# Editing a minibinder against a TlpA family disulfide reductase

The starting design was a 70-residue minibinder that laid its third strand alongside the target, a TlpA family protein disulfide reductase from a candidate division NC10 bacterium (possibly just one domain of it). Every structure and outcome here was computed, and no binding was measured.

Target: MEAWQRTVTAGMLLLGVAGSPLAQDTSPPIGLEVGLTAPAFALPDLAGNLHSLAQHRGEVVLVNFWSTWCAPCRTEMPDLQALYETYRERGFTVLAVNLNLDGHEPVEAFVAELRLTFPILLNPRKDVGRAYRVFAIPASFLLDRQGRIAHRRVGDPAWDQPQTRALVERLLAAP

Starting binder: EVIKIKLAEGIYIYVDKPLDEEIIKEFKKLVEELKNKVSFEEIAEAVDELAEKHGVDVYVVYDEDAEEEQ

Computed backbone of the complex, before any changes:
């Protein structure tokens, strides 16, 4: 009877021991679906400084996979820059993971030409792209402040910019 | 040097070295078999798996506008 368990829950010790809230991990599992924790990574930027996804906990993060030779990727970059400039002071960042096959010099030239100021990360070994199962670009994963995937998009970047702003605003408003 | 190869309408791969014509035919056949049966993501994954079997790195790009630039 449950009354028995109430009176003899010495093993539980009220303290939530067995079957306790503390025994349940409230963190979502790692994965690529909405609601799951995005896979961890650490990648160098163009200056060689290492950036980890974990360093951005507490921020809303757009993880974007792109290349300079990908025409739709290039088309979306000014919109990503504008989004970043609008929200960076409120805890939003873009981690733009570059997948160029032909070295980093074209990346440096493109970044300078478009005056991109968000972090540009290099993934020449393609390990992060594969961990995110990015087989086509552009691709993006929008993460909440706890690193959970709130939205993902693969292929044609025909983003509805007002819809994206509304989603970013909602994520920024959450604790 | 990155090489752009059209596999189907709006579907391209980019590779870092020339591919044998027979390999290119395999990619085109794979995409044709899967198009209209599975999602673009699934097509892209299948293409990547075939590329890995041939020892090449590729990325798939969906780009309807590429046809209009000609």
């Amino acid at each position: 009877m449950e009354a028995w368990q109430r009176t003899v829950t010495a093993g539980m010790l009220l303290l939530g021991v067995a079957g306790s809230p503390l025994a349940q991990d409230t963190s979502p599992p790692i994965g690529l679906e909405v609601g799951l924790t995005a896979p961890a990574f650490a990648l160098p930027d163009l200056a060689g400084n290492l950036h980890s996804l974990a360093q951005h906990r507490g921020e809303v993060v757009l993880v974007n996979f792109w290349s300079t030779w990908c025409a739709p990727c290039r088309t979306e970059m000014p919109d990503l820059q504008a989004l970043y400039e609008t929200y960076r002071e409120r805890g939003f960042t873009v981690l733009a993971v570059n997948l160029n096959l032909d070295g980093h010099e074209p990346v440096e030239a493109f970044v300078a030409e478009l005056r991109l100021t968000f972090p540009i990360l290099l993934n020449p070994r393609k390990d992060v792209g594969r961990a995110y199962r990015v087989f086509a670009i552009p691709a993006s994963f929008l993460l909440d402040r706890q690193g959970r995937i709130a939205h993902r998009r693969v292929g044609d970047p025909a983003w509805d910019q007002p819809q994206t702003r509304a989603l970013v605003e909602r994520l920024l408003a959450a604790p | 040097e990155v090489i752009k190869i059209k596999l189907a309408e709006g579907i391209y791969i980019y590779v870092d070295k020339p591919l044998d014509e027979e390999i290119i035919k395999e990619f085109k056949k794979l995409v044709e078999e899967l198009k209209n049966k599975v999602s673009f993501e699934e097509i892209a994954e299948a293409v990547d798996e075939l590329a890995e079997k041939h020892g090449v790195d590729v990325y798939v790009v969906y780009d309807e506008d590429a046809e209009e630039e000609q």

The binder's Val60 made backbone hydrogen bonds with the target's Phe135 and Ile137, while its second helix covered Phe135 and offered acidic side chains to the target's Arg130, Arg133 and Arg152. The binder's Val2, Tyr14 and Tyr59 gathered around the target's Trp69. Below, edited residues always belong to the binder, and the residues they touch belong to the target.

## The third strand and the loop before it

The first variant had lysine in place of Val61, a strand residue resting against the target's Cys70 and Pro72. The predicted loss was large, and the binder could no longer be placed reliably. A long, charged side chain probably suited this nonpolar spot poorly.

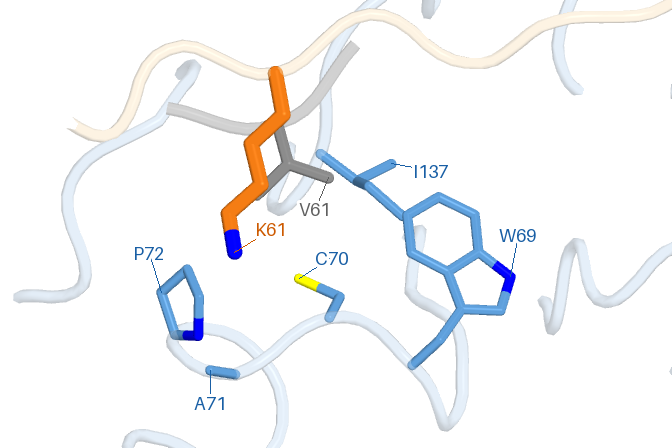
Lysine in place of Val61 near Trp69, Cys70, Ala71, Pro72 and Ile137, with the old side chain gray, the new one orange and target residues blue. Only one of the repeated predictions is pictured each time, with dashes for its possible hydrogen bonds; the text counts only contacts that most of the models share.

Next came serine in place of Asp57, a loop residue salt-bridged to the target's Lys126. The edit was predicted to be harmless but no better, so the start remained the running best. Serine only grazed Leu101 and Lys126, suggesting that aspartate's salt bridge had been worth little.

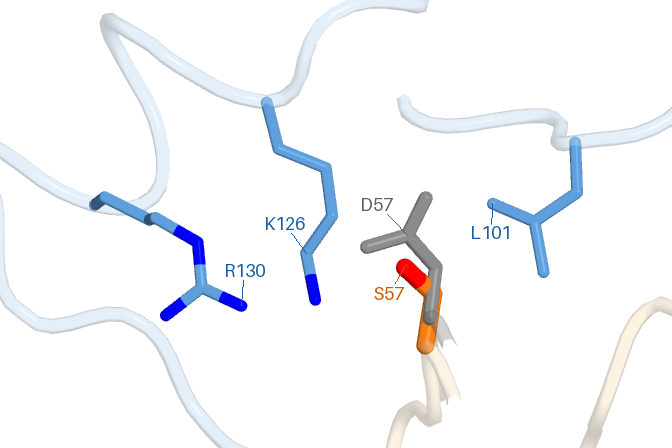
Serine in place of Asp57, with the target's Leu101, Lys126 and Arg130.

## The helix over Phe135 and its surroundings

One variant combined valine in place of Ala44, phenylalanine in place of Glu45, valine in place of Asp57 and phenylalanine in place of Tyr62. Both helix residues, Ala44 and Glu45, had touched Phe135; Glu45 had also paired with Arg133, Asp57 had paired with Lys126, and Tyr62 had skimmed Pro72 and Ile137. Predicted affinity was lower. Val44 added contact with Ala136, but Phe45 found no lasting partner and both salt bridges vanished. Their loss may have mattered, though no edit was isolated.

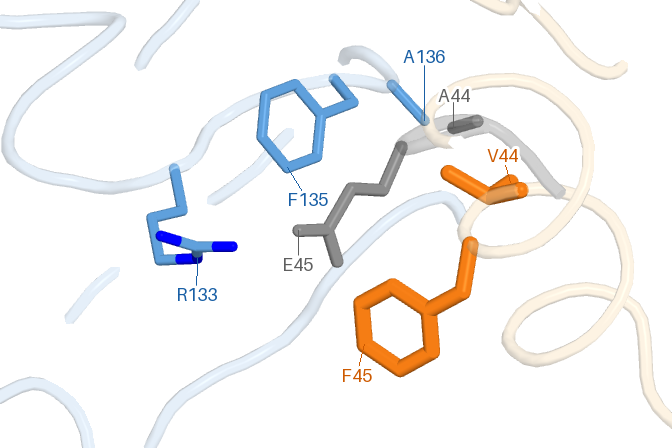
Valine in place of Ala44 and phenylalanine in place of Glu45, with the target's Arg133, Phe135 and Ala136.

Glutamate in place of Ala44 changed only that small helix contact with Phe135. It was expected to hurt badly, and no dependable binding arrangement emerged. There was probably little room for a larger side chain, especially a charged one.

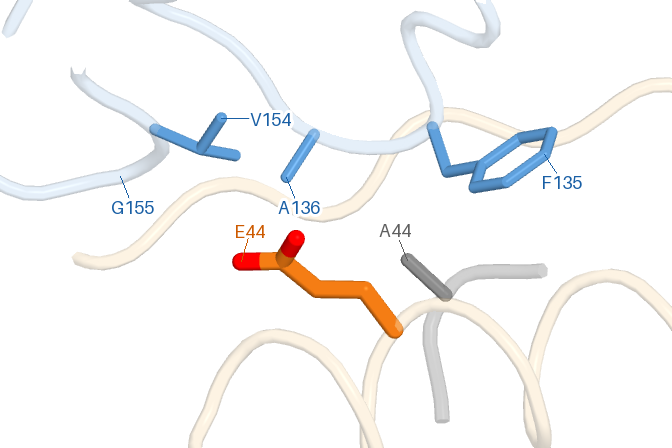
Glutamate in place of Ala44, with the target's Phe135, Ala136, Val154 and Gly155.

Another variant had alanine in place of Val2, leucine in place of Val15, tyrosine in place of Glu52 and histidine in place of Val60. Val2 had touched Trp69 and Asp102, Val15 and Glu52 had brushed Leu101 and Arg130 respectively, and Val60 had sat against Ala136 amid the strand pairing. The set was predicted to be very harmful and left the binder's position uncertain. Histidine may have crowded the pairing, but the other edits could also have contributed.

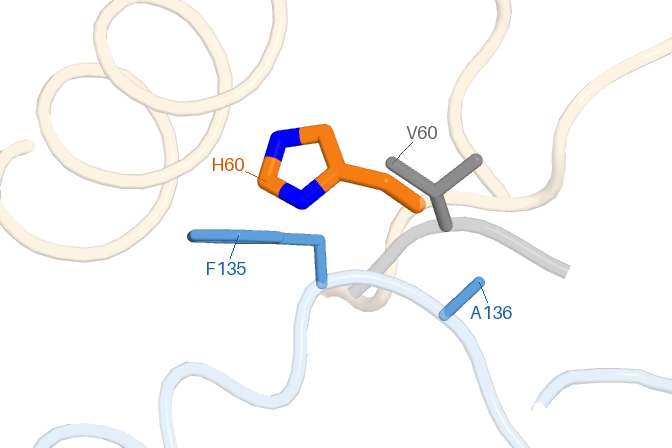
Histidine in place of Val60, with the target's Phe135 and Ala136.

## The flanking loops and the Trp69 patch

Glutamate in place of Asp57 lengthened the partner of Lys126 by one carbon. This was a predicted gain and became the running best. Glu57 formed salt bridges with both Lys126 and Arg130 and leaned on Leu101, although the binder's Tyr59 lost touch with Lys126. The extra reach probably let the acid engage this patch more fully.

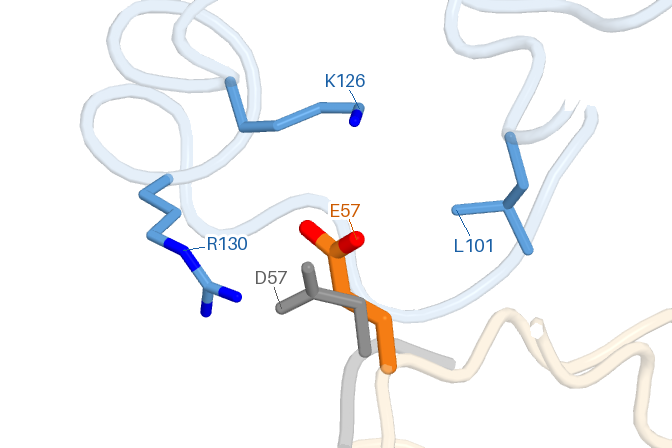
Glutamate in place of Asp57, with the target's Leu101, Lys126 and Arg130.

On that background came leucine in place of Asp63, a loop residue lying against Pro72. Predicted affinity was far lower. Leucine still touched Pro72; elsewhere the binder's Val2 left Leu101, while its Asp48 and Val58 gained polar contacts. These shifts did not explain so large a drop.

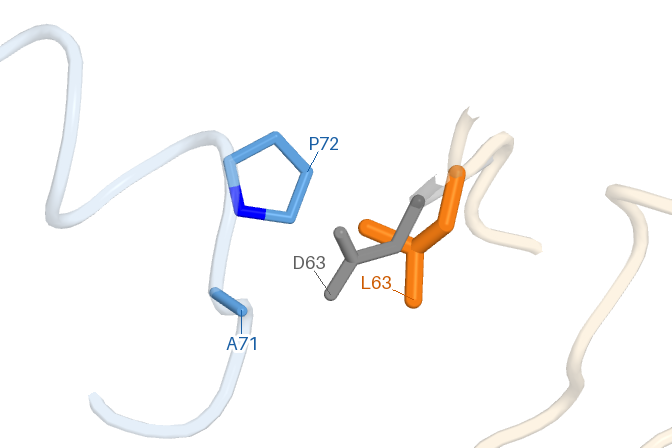
Leucine in place of Asp63, with the target's Ala71 and Pro72.

Leucine in place of Tyr14 altered a second-strand residue that touched Trp69 and hydrogen-bonded to its backbone. The edit was expected to hurt. Leucine kept the contact without the hydrogen bond, and the binder's Tyr59 came away from Trp69. Losing the ring may have loosened this aromatic cluster.

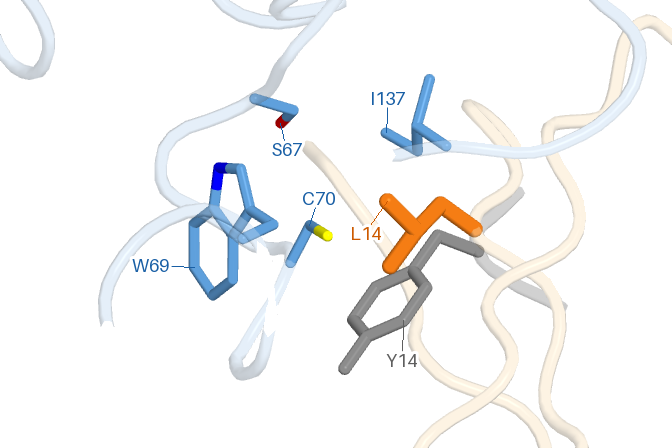
Leucine in place of Tyr14, with the target's Ser67, Trp69, Cys70 and Ile137.

## Across the central strand and its neighbors

The next variant had phenylalanine in place of Ala44, tyrosine in place of Glu45, asparagine in place of Glu57 and phenylalanine in place of Tyr59. Ala44 had touched Phe135 and Ala136, the glutamates had paired with Arg133, Lys126 and Arg130, and Tyr59 had lain against Trp69, Leu99 and Leu101. A large predicted loss followed, with no trustworthy placement. Added bulk on the helix and the removal of two acids were both plausible causes.

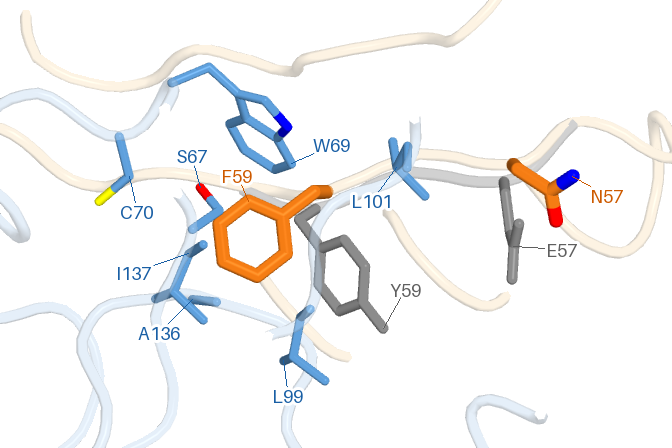
Phenylalanine in place of Tyr59 and asparagine in place of Glu57, laid onto the earlier design's pose, with the target's Ser67, Trp69, Cys70, Leu99, Leu101, Ala136 and Ile137.

Then came phenylalanine in place of Asp16, isoleucine in place of Asp48, valine in place of Glu57 and isoleucine in place of Val61. Asp16 had touched Leu101, Asp48 had touched Phe135, Glu57 had bridged Lys126 and Arg130, and Val61 had met Cys70 and Pro72. Predicted affinity was much lower, and the docking was again unreliable. Giving up three acids may have weakened the match with the target's basic residues, but blame could not be assigned.

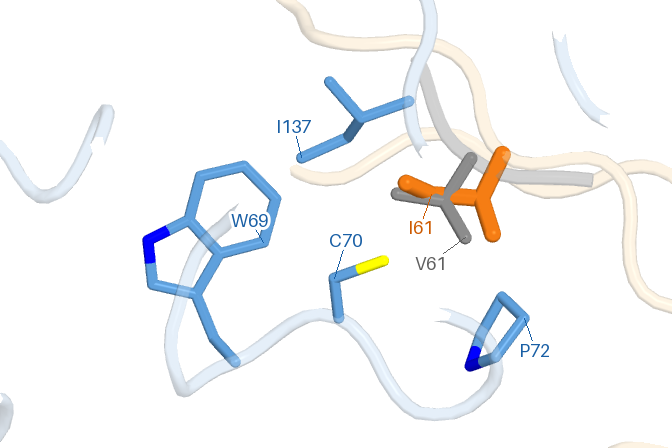
Isoleucine in place of Val61, with the target's Trp69, Cys70, Pro72 and Ile137.

A further variant had leucine in place of each of Tyr14, Val60 and Val61, plus asparagine in place of Tyr62. The first three had touched Trp69, Ala136 and the Cys70–Pro72 patch respectively, while Tyr62 had made only glancing contacts. The combination was predicted to be strongly harmful. Leu60 preserved the backbone pairing, Leu61 traded Pro72 for Ile137, and Tyr59 again left Trp69. Leu14 had already been unfavorable alone, and replacing two strand-favoring valines may have added to the cost.

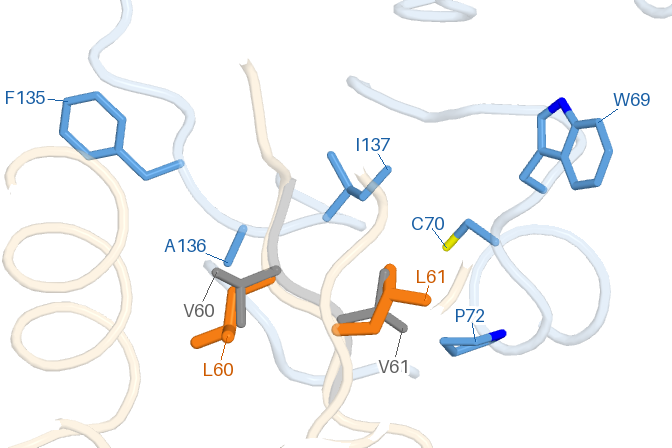
Leucine in place of Val60 and of Val61, with the target's Trp69, Cys70, Pro72, Phe135, Ala136 and Ile137.

## The basic patch and the helix face

Arginine in place of Glu57 reversed the charge facing Lys126 and Arg130. It was expected to hurt greatly. Arg57 kept Leu101 and hydrogen-bonded to the backbone of Pro124, while the binder's Asp48 took over both salt bridges. Since neutral serine had been tolerated, the positive charge or the bulk was probably the trouble.

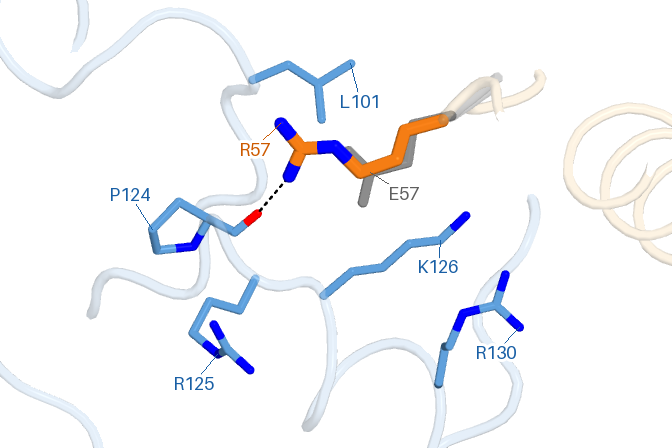
Arginine in place of Glu57, with the target's Leu101, Pro124, Arg125, Lys126 and Arg130.

Tyrosine in place of Ala44 introduced a ring where a methyl group had met Phe135 and Ala136. The predicted loss was severe, and the model could not settle on a complex. As with glutamate, the side chain was probably too large for this close approach.

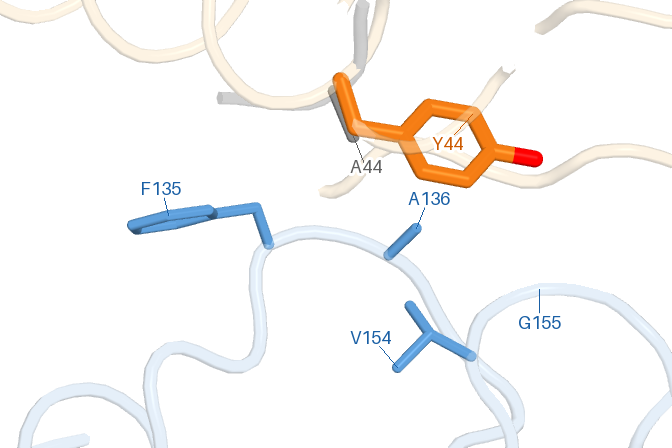
Tyrosine in place of Ala44, with the target's Phe135, Ala136, Val154 and Gly155.

Tyrosine in place of Ala44 then appeared alongside arginine in place of Phe40, lysine in place of Glu45 and valine in place of Tyr62. Phe40 had covered Ala136 and Gly155, Glu45 had paired with Arg133, and Tyr62 had been peripheral. Predicted affinity was far lower. This time Tyr44 found a position against Phe135, Ala136 and Val154, but Arg40 held no stable contact, Lys45 sat near the like-charged Arg133, and Glu57 lost its Lys126 bridge. Repulsion may have compounded an awkward fit.

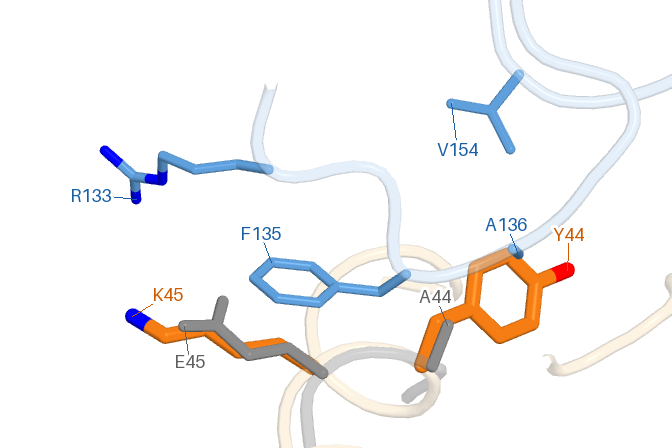
Tyrosine in place of Ala44 and lysine in place of Glu45, with the target's Arg133, Phe135, Ala136 and Val154.

Histidine in place of Asp48 changed a helix residue that, in the running best, touched Phe135 without forming a salt bridge. The edit was predicted to be helpful and was carried forward. His48 touched the same residue, so the contacts gave no clear explanation, though its ring may have suited Phe135 better than a carboxylate did.

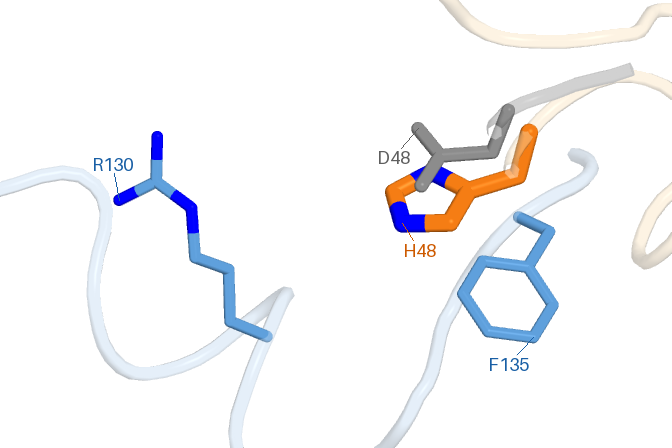
Histidine in place of Asp48, with the target's Arg130 and Phe135.

## The rim and the Cys70–Pro72 patch

The following variant had phenylalanine in place of Tyr14, asparagine in place of Asp16, leucine in place of Phe40 and arginine in place of Tyr62. Tyr14 had touched and hydrogen-bonded to Trp69, Phe40 had covered Ala136 and Gly155, and the other two had only skimmed the target. Predicted affinity was higher, and all four joined the running best. Phe14 kept Trp69 and Leu40 kept Ala136; the binder's Ala44 and Tyr59 picked up Ala136 and Phe135 respectively, while Glu57 lost Arg130. No single edit could be credited, but neither that bridge nor Tyr14's hydrogen bond appeared essential.

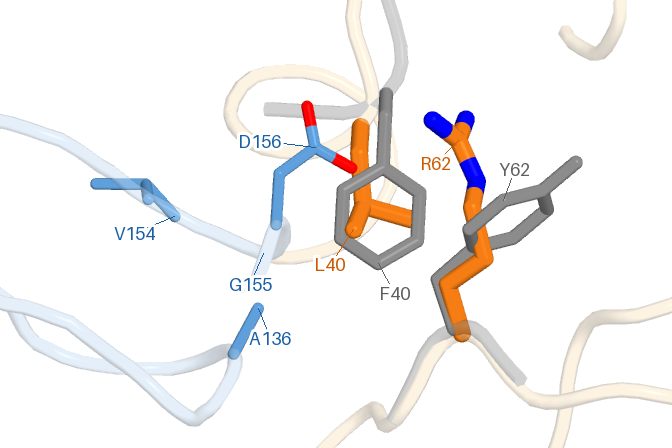
Leucine in place of Phe40 and arginine in place of Tyr62, with the target's Ala136, Val154, Gly155 and Asp156.

Aspartate in place of Asn36 altered a loop residue with no persistent target contact. Predicted affinity was essentially unchanged, and the edit was not kept. Aspartate also stayed clear of the target, which likely explained the indifference.

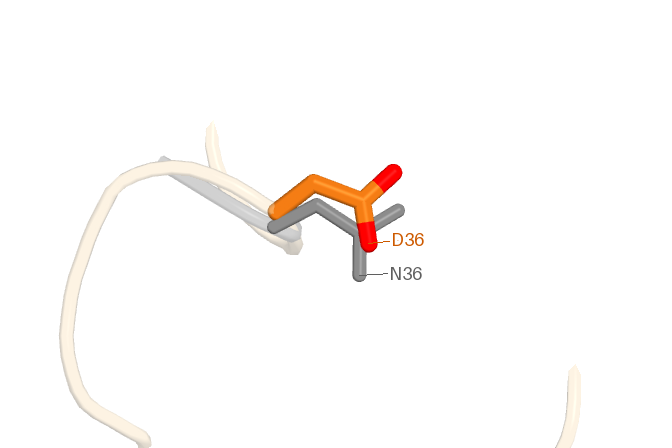
Aspartate in place of Asn36, with no target residue close enough to be drawn.

Phenylalanine in place of Val61 revisited the contact with Cys70 and Pro72. It was a predicted loss. The ring only brushed those residues and Ile137, and the binder's Asp63 lost Pro72, suggesting that nonpolar character could not make up for a poorly matched shape.

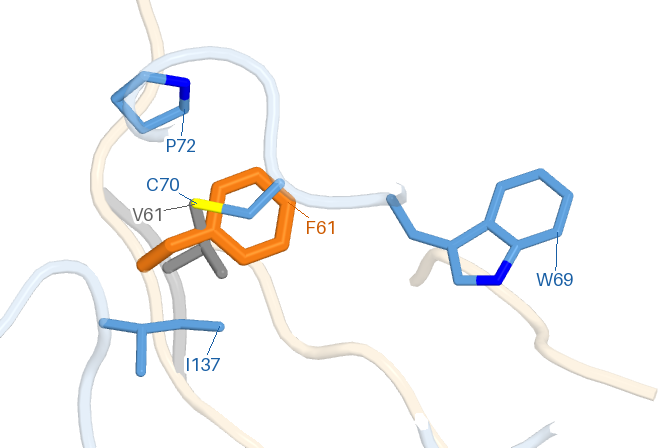
Phenylalanine in place of Val61, with the target's Trp69, Cys70, Pro72 and Ile137.

## What this target wants

The best design carried Phe14, Asn16, Leu40, His48, Glu57 and Arg62. Its interface was confidently modelled, and its predicted affinity was far higher than the start's.

Best binder: EVIKIKLAEGIYIFVNKPLDEEIIKEFKKLVEELKNKVSLEEIAEAVHELAEKHGVEVYVVRDEDAEEEQ

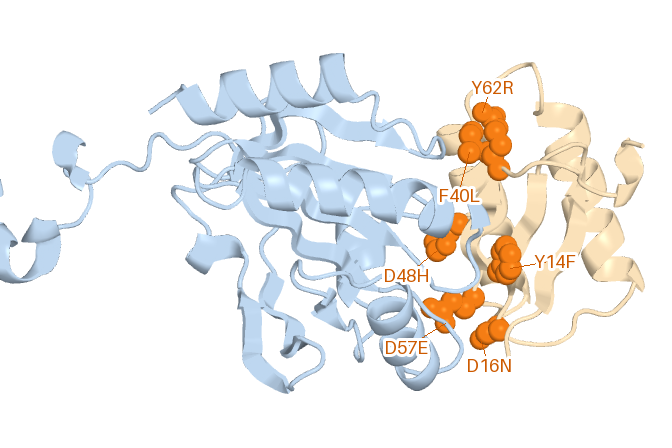
The whole final complex, with the target pale blue, the binder pale orange and side chains that differ from the start as orange spheres.

The predictions favored a binder strand paired through Val60 with the target's Phe135 and Ile137, with compact Val61 against Cys70 and Pro72 and Asp63 retained beyond it. Around the target's Trp69, they favored an aromatic ring at binder position 14, accompanied by Val2 and Tyr59, although those two were never edited alone.

On the helix, the preferred pattern was alanine at position 44 and histidine at 48 over the target's Phe135, with leucine accepted at 40. Glutamate at 57 was favored beside the target's Lys126, and the binder's Glu41, Glu45 and Glu52 paired with Arg152, Arg133 and Arg130, though their individual worth was untested. The predictions argued against bulk at 44, lysine or phenylalanine at 61, leucine at 14 or 63, and positive charge facing the target's basic residues.